Target, a bacterial ArsR-family transcriptional regulator: MNRLIVLKALSNKNRLQILEWLKEPSKHFTSSHCDVSTDGVCVGLIEQKIGLSQSTVSQYLLQLQQAGLIIMERRGQWTYYKLNKPFISDFMDQLKNAL

Starting design, an 85-residue minibinder: EFSIKRLFLLAVAGLVDEVKKAKSKEERKEAVKKLVDFFMNDDPGDDEEVRRRLDEAFDELEELAEKDEELAEMLKAAREAWEKR

Here is the predicted structure of the unmutated complex.
């Protein structure tokens, strides 16, 4: 079932944009309280950059997380997101081998 | 570094492959339903290569389902929805 869930998660312009930014977080985000390359990008930075409501951004991030494409990590009062690179690499490798 | 477009295209190819490798009518129906659900309910955006691959996937599904009336009806509804985008 991961194939369909991944396909659906990728089928939204804004979710794709979030993923593109998370591929190179230090290129797109700067944080005074963390290193975005190491710690991930906090939800507030994503909200600021994309310009959508908090509830819409949270829904998109949940959809990406449920597809396995991103990881959510809570550190203190902050929630951070980063690409789930091991999952993405494994997913692509499995498909290449099956096809 | 990976390409999100390649990830998308691989996922599409994988779902079509499930239809091709189905070993029973029930398996084939379930595999087709995954792509029909996508065609009916999701927006893949405007990327020309992505849309072309989805058109090809749809044509492949119609060919694989040619002699299955239930699947053909599902695909007819999905084609109408797809063509309106």
């Amino acid at each position: 079932m991961n194939r369909l869930i991944v396909l659906k998660a990728l089928s939204n312009k804004n979710r794709l944009q979030i993923l593109e930014w998370l591929k190179e977080p230090s290129k797109h985000f700067t944080s005074s309280h963390c290193d975005v390359s190491t710690d991930g990008v906090c939800v507030g930075l994503i909200e600021q950059k994309i310009g959508l409501s908090q509830s819409t951004v949270s829904q998109y991030l949940l959809q990406l997380q449920q597809a396995g494409l991103i990881i959510m990590e809570r550190r203190g009062q902050w929630t951070y997101y980063k690409l789930n690179k091991p999952f993405i690499s494994d997913f692509m490798d499995q498909l290449k081998n099956a096809l | 570094e990976f390409s999100i477009k390649r990830l998308f295209l691989l996922a599409v190819a994988g779902l079509v492959d499930e239809v091709k490798k189905a070993k029973s009518k029930e398996e084939r129906k379930e595999a087709v339903k995954k792509l029909v659900d996508f065609f009916m309910n999701d927006d893949p955006g405007d990327d020309e290569e992505v849309r072309r691959r989805l058109d090809e996937a749809f044509d492949e599904l119609e060919e694989l389902a040619e002699k299955d009336e239930e699947l053909a009806e599902m695909l007819k509804a999905a084609r109408e929805a797809w063509e309106k985008r």

The site was a largely helical surface, with a hydrophobic patch formed by target L7, L10, I88, F91, M92 and L95 and bordered by R3, K8 and K23. The binder covered it with its N-terminal loop and first helix, while its second helix lay against the target's N-terminal helix. All structures and binding effects described here were computed predictions, not experimental findings.

Design 1 changed the starting binder, the first incumbent, from F to W at position 2 and A to S at position 11. F2 had rested against target K23, L83, I88 and M92, and A11 against target L7 and F91. Relative to the incumbent, the pair greatly weakened the predicted association. W2 kept its partners, but S11 lost F91, and contacts elsewhere with target V6, L95 and K8 disappeared. Neither change could be blamed individually.

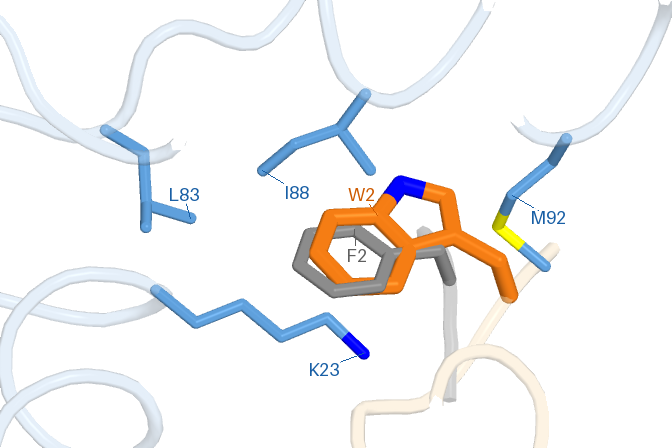
F to W at position 2, with the old side chain gray, the new one orange, and target K23, L83, I88 and M92 blue. Dashes in these pictures mark polar contacts in a single prediction; the text counts only contacts that most of the models share.

Design 2 combined E to D at position 1 with A to S at position 11. E1 had sat near the like-charged target E24. Predicted engagement of the target persisted essentially unchanged, and the incumbent stayed. D1 made no steady contact, and S11 again kept only target L7, so serine alone seemed unlikely to explain design 1.

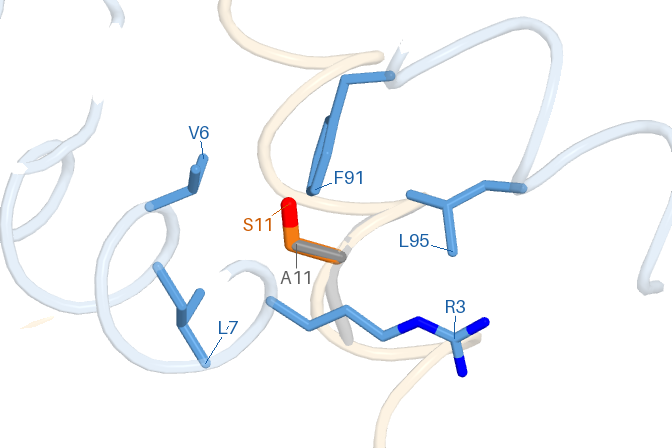
A to S at position 11, with target R3, V6, L7, F91 and L95.

Design 3 changed L to N at position 7 and E to R at position 18, both in the first helix. Binder L7 had touched target V6, L10, F91 and M92, while E18 had formed a salt bridge with target R3. Judged against the incumbent, the changes conferred sharply diminished predicted binding. The variant could not be placed reliably on the target. A polar amide in the hydrophobic patch and a positive charge facing R3 were both plausible causes.

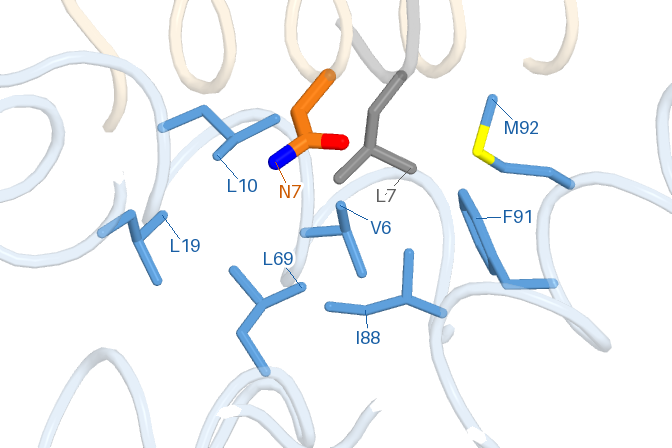
L to N at position 7, overlaid on the incumbent's pose, with target V6, L10, L19, L69, I88, F91 and M92.

Design 4 changed G to Y at position 14 and K to I at position 34. G14 had made a backbone hydrogen bond to target R3, and K34, in the second helix, had touched target M1 and L4. The changes strengthened the modelled association, and this design became the incumbent. The pose shifted: Y14 hydrogen-bonded to R3 and lay against target R3, L7, L95 and A98, while I34 met target L7 and K8. Fuller coverage of nonpolar surface probably helped, though the credit could not be divided.

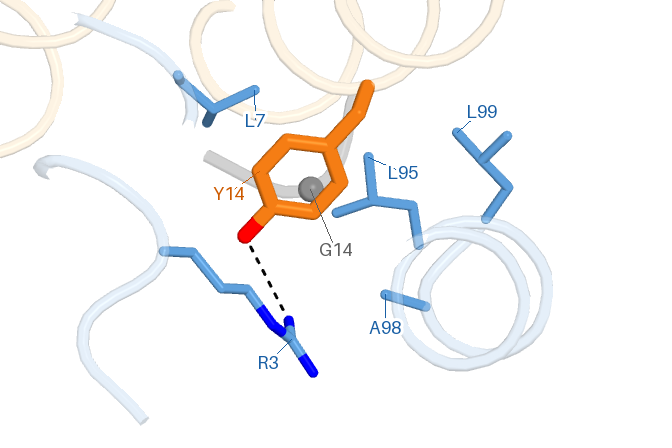
G to Y at position 14, with target R3, L7, L95, A98 and L99.

Design 5 changed F to Y at position 2 and A to I at position 13. F2 had by then added target K85 and S89 to its partners, and A13 had only grazed target L99. Computed engagement held about level, so neither change was kept. Y2 lost target L83 and the backbone hydrogen bond to target K23, while I13 settled against L99. Gains and losses may have cancelled.

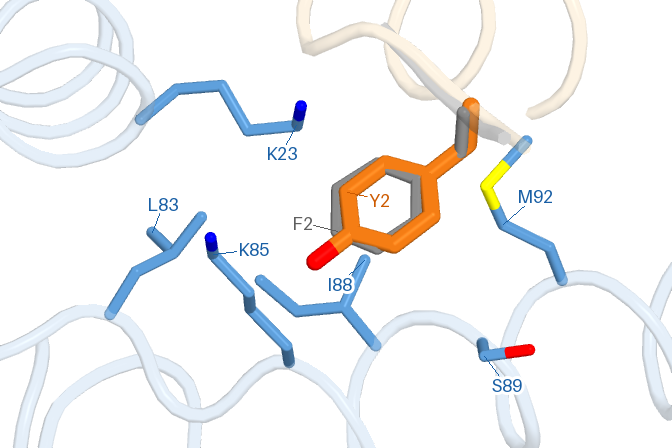
F to Y at position 2, with target K23, L83, K85, I88, S89 and M92.

Design 6 changed R to H at position 6 and L to I at position 15. R6 had brushed target M92, and L15 had rested on target L7. Judged against the incumbent, the pair diminished predicted binding. Both new residues kept the same contacts, which left the decline unexplained.

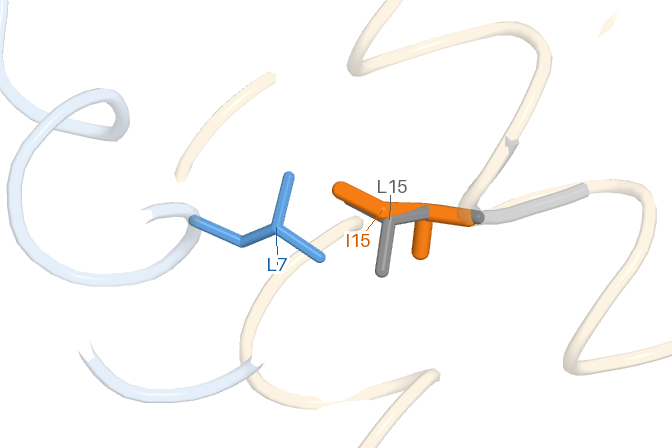
L to I at position 15, with target L7.

Design 7 paired L to I at position 15 with D to Y at position 17, where D17 had touched target L99. Relative to the incumbent, the predicted association weakened. I15 and Y17 retained their partners, but binder K21 lost its hydrogen bond to the backbone of target A98. That loss may have mattered, as may isoleucine, which was shared with design 6 and suits helices less well than leucine.

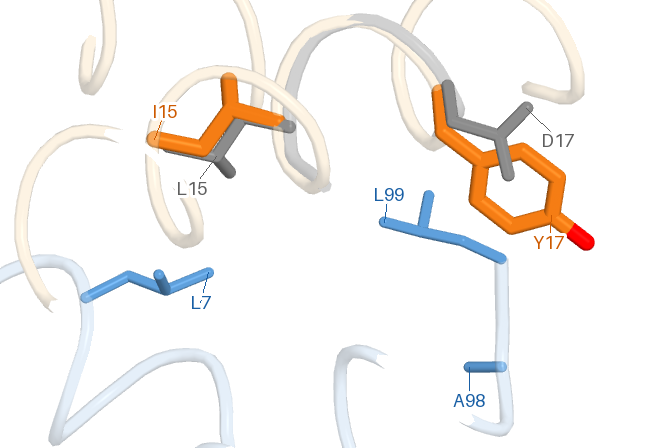
D to Y at position 17 and L to I at position 15, with target L7, A98 and L99.

Design 8 changed Y to W at position 14 and D to L at position 17. Y14 had bridged target R3, L7, L95 and A98, next to the contact of D17 with target L99. Modelled engagement waned steeply. W14 reached target L4 but lost A98 and the hydrogen bond to R3. L17 stayed on L99, and the binder's K21 hydrogen bond vanished again. The bulkier indole, lacking tyrosine's hydroxyl, may have fitted poorly, although L17 could also have contributed.

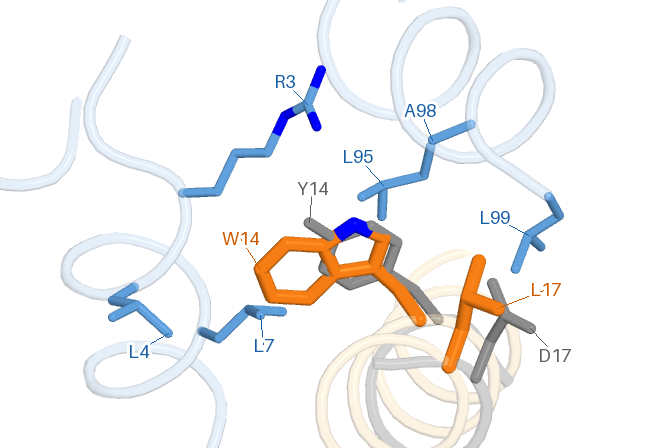
Y to W at position 14 and D to L at position 17, with target R3, L4, L7, L95, A98 and L99.

Design 9 changed L to M at position 7 and I to V at position 34. Binder L7 had sat among target L10, I88, F91 and M92, and I34 against target L7 and K8. The pair conferred no appreciable change in predicted binding and was set aside. The flexible M7 additionally reached target L69, V34 kept both partners, and binder F2 lost target S89.

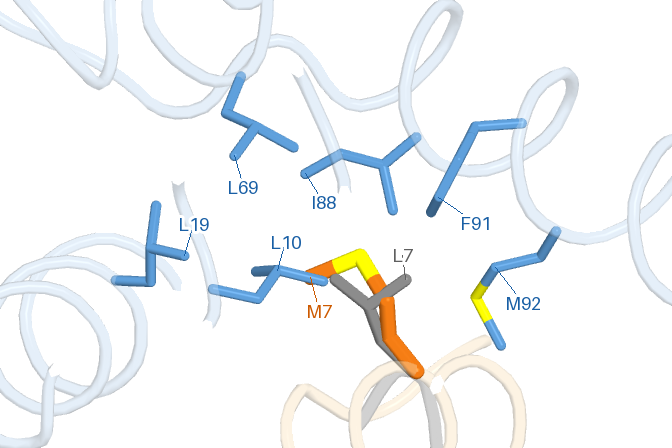
L to M at position 7, with target L10, L19, L69, I88, F91 and M92.

Design 10 changed E to D at position 1 and L to F at position 10. E1 had no steady partner, whereas binder L10 had lain against target M92, L95 and K96. The changes weakened the computed association relative to the incumbent. The contacts stayed the same and offered no explanation. Since D1 had been tolerated in design 2, the larger, rigid ring of F10 was the likelier cause.

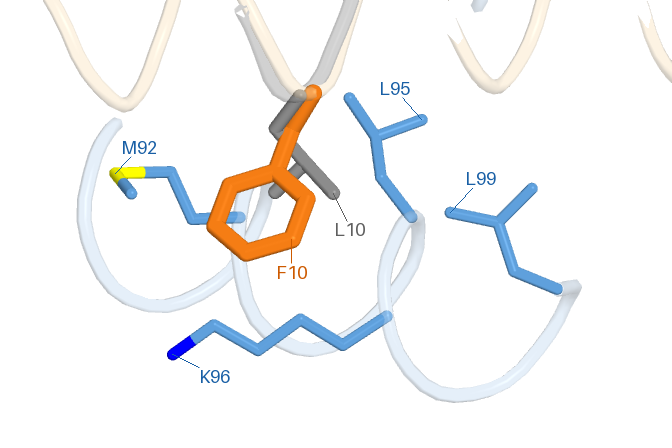
L to F at position 10, with target M92, L95, K96 and L99.

Design 11 changed D to F at position 17 and F to N at position 38. D17 had touched target L99, and F38, in the second helix, target L10 and S11. Predicted engagement waned. F17 added target A98, but binder K21 lost its hydrogen bond there, and N38 kept only S11. Uncovering the hydrophobic target L10 was one plausible cost.

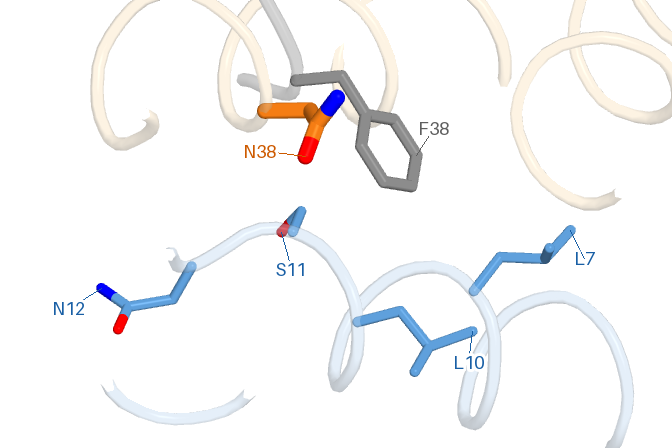
F to N at position 38, with target L7, L10, S11 and N12.

Design 12 changed L to M at position 7 and W to I at position 82. Binder L7 had contacted target L10, I88, F91 and M92, while W82, in the fourth helix, had no steady target contact. The pair conferred improved predicted binding, and this design became the incumbent. M7 again added target L69, and I82 made no steady contact. Design 9 had gained L69 without benefit, so the contacts did not explain the difference. I82 may have acted indirectly, or V34 may have masked a gain earlier.

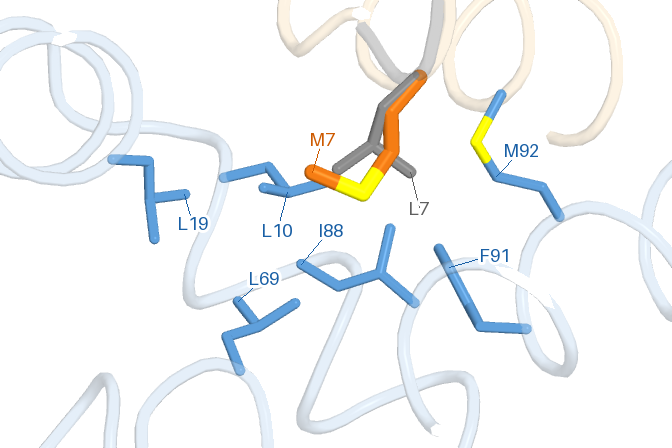
L to M at position 7, with target L10, L19, L69, I88, F91 and M92.

Design 13 changed F to W at position 2 and N to A at position 41. F2 had touched target K23, L83, K85, I88 and M92, and N41 had hydrogen-bonded to the backbone of target S11. The changes did not noticeably alter the predicted association, and the incumbent stayed. W2 preserved every contact, while A41 traded the hydrogen bond for contact with target N12. Tryptophan thus appeared tolerable here, suggesting that the result of design 1 depended on its pairing or background.

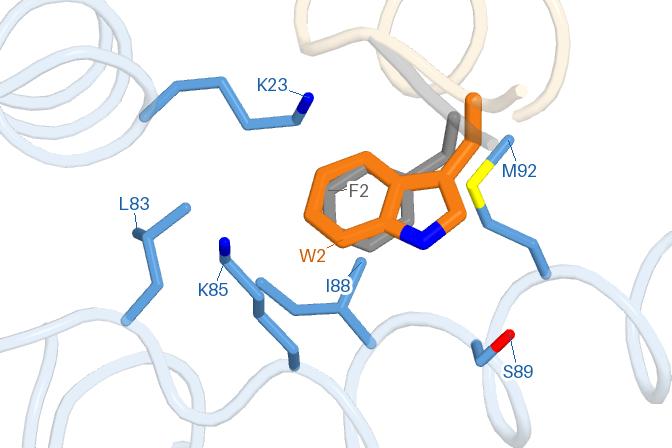
F to W at position 2, with target K23, L83, K85, I88, S89 and M92.

Design 14 changed D to Q at position 17 and F to L at position 38. D17 had met target L99, and F38 target L10 and S11. Modelled engagement fell sharply. Q17 gained a hydrogen bond to the backbone of target A98, but L38 lost target L10, as N38 had. Leucine, though hydrophobic, may have lacked the ring's reach.

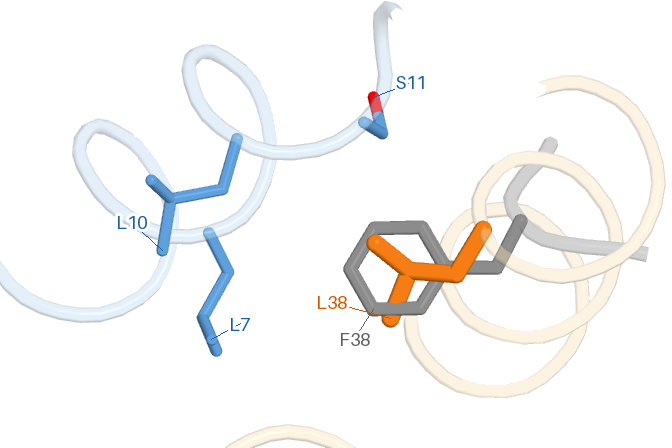
F to L at position 38, with target L7, L10 and S11.

Design 15 changed F to D at position 2 and A to M at position 11. F2 had nestled among target K23, L83, K85, I88 and M92, while A11 had only skimmed target L7, L10 and L95. Judged against the incumbent, the pair conferred greatly diminished predicted binding. D2 kept just a glancing contact with K23. M11 pressed against target L7, L10, F91 and L95, while the second helix lost contacts with target L4, K8 and S11. Removing the aromatic anchor probably hurt, and methionine may also have crowded the interface.

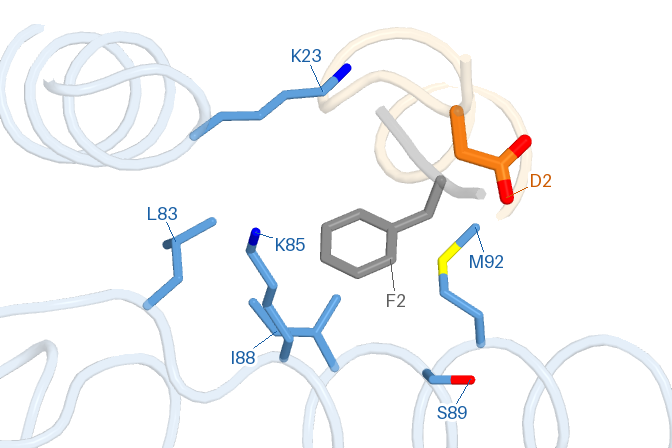
F to D at position 2, with target K23, L83, K85, I88, S89 and M92.

Design 16 combined D to Q at position 17 with N to A at position 41, whose old residues had contacted target L99 and S11, respectively. The predicted association was about the same as the incumbent's, and neither change was kept. Q17 grazed L99, and A41 touched target N12 and K13. Tolerance of Q17 here pointed to L38 as the likelier liability in design 14.

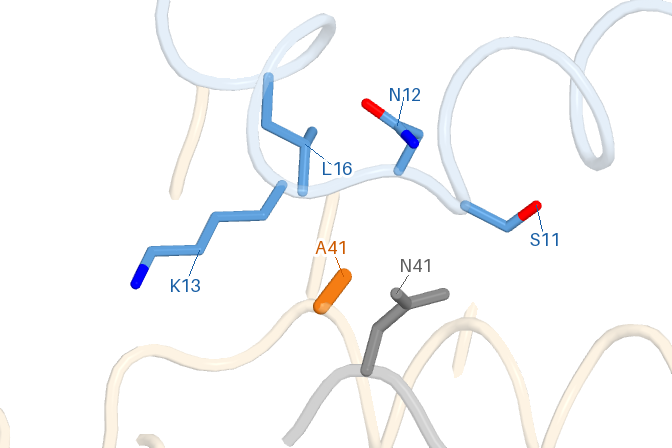
N to A at position 41, with target S11, N12, K13 and L16.

The best design overall was design 12, predicted to bind far better than the start, with a confidently modelled interface. It carried M7, Y14, I34 and I82: EFSIKRMFLLAVAYLVDEVKKAKSKEERKEAVKILVDFFMNDDPGDDEEVRRRLDEAFDELEELAEKDEELAEMLKAAREAIEKR

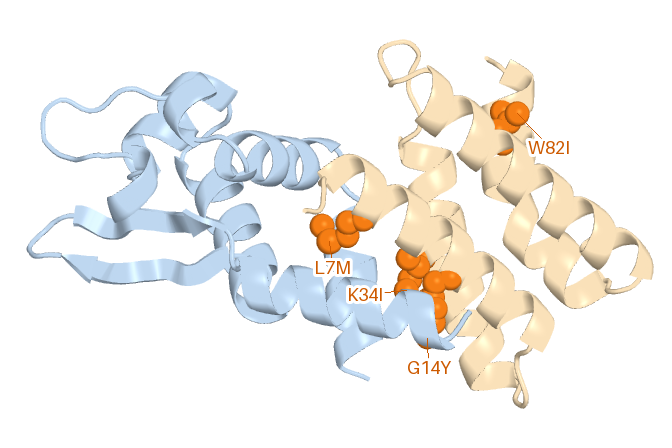
The final complex, with the target pale blue, the binder pale orange, and side chains that differ from the start as orange spheres.

The predictions favored a binder that covered the hydrophobic patch with closely fitted side chains. They preferred an aromatic ring at position 2 against target I88 and M92, methionine or leucine at 7 against target F91, and leucine at 10 and 15. Tyrosine at 14, linking target R3 to L95 and A98, was favored together with a branched aliphatic residue at 34, as was phenylalanine at 38 over target L10. Around the edge, binder K21 hydrogen-bonded to target A98, and binder E30 and D46 formed salt bridges with target K8 and K13. Binder positions 1 and 41 appeared permissive.

Because all changes came in pairs, the liabilities remained inferences. The predictions argued against aspartate at binder position 2, asparagine at 7 and smaller side chains at 38. They also cast doubt on extra bulk at 10 or 11, tryptophan at 14, isoleucine at 15, large hydrophobic residues at 17 and arginine at 18.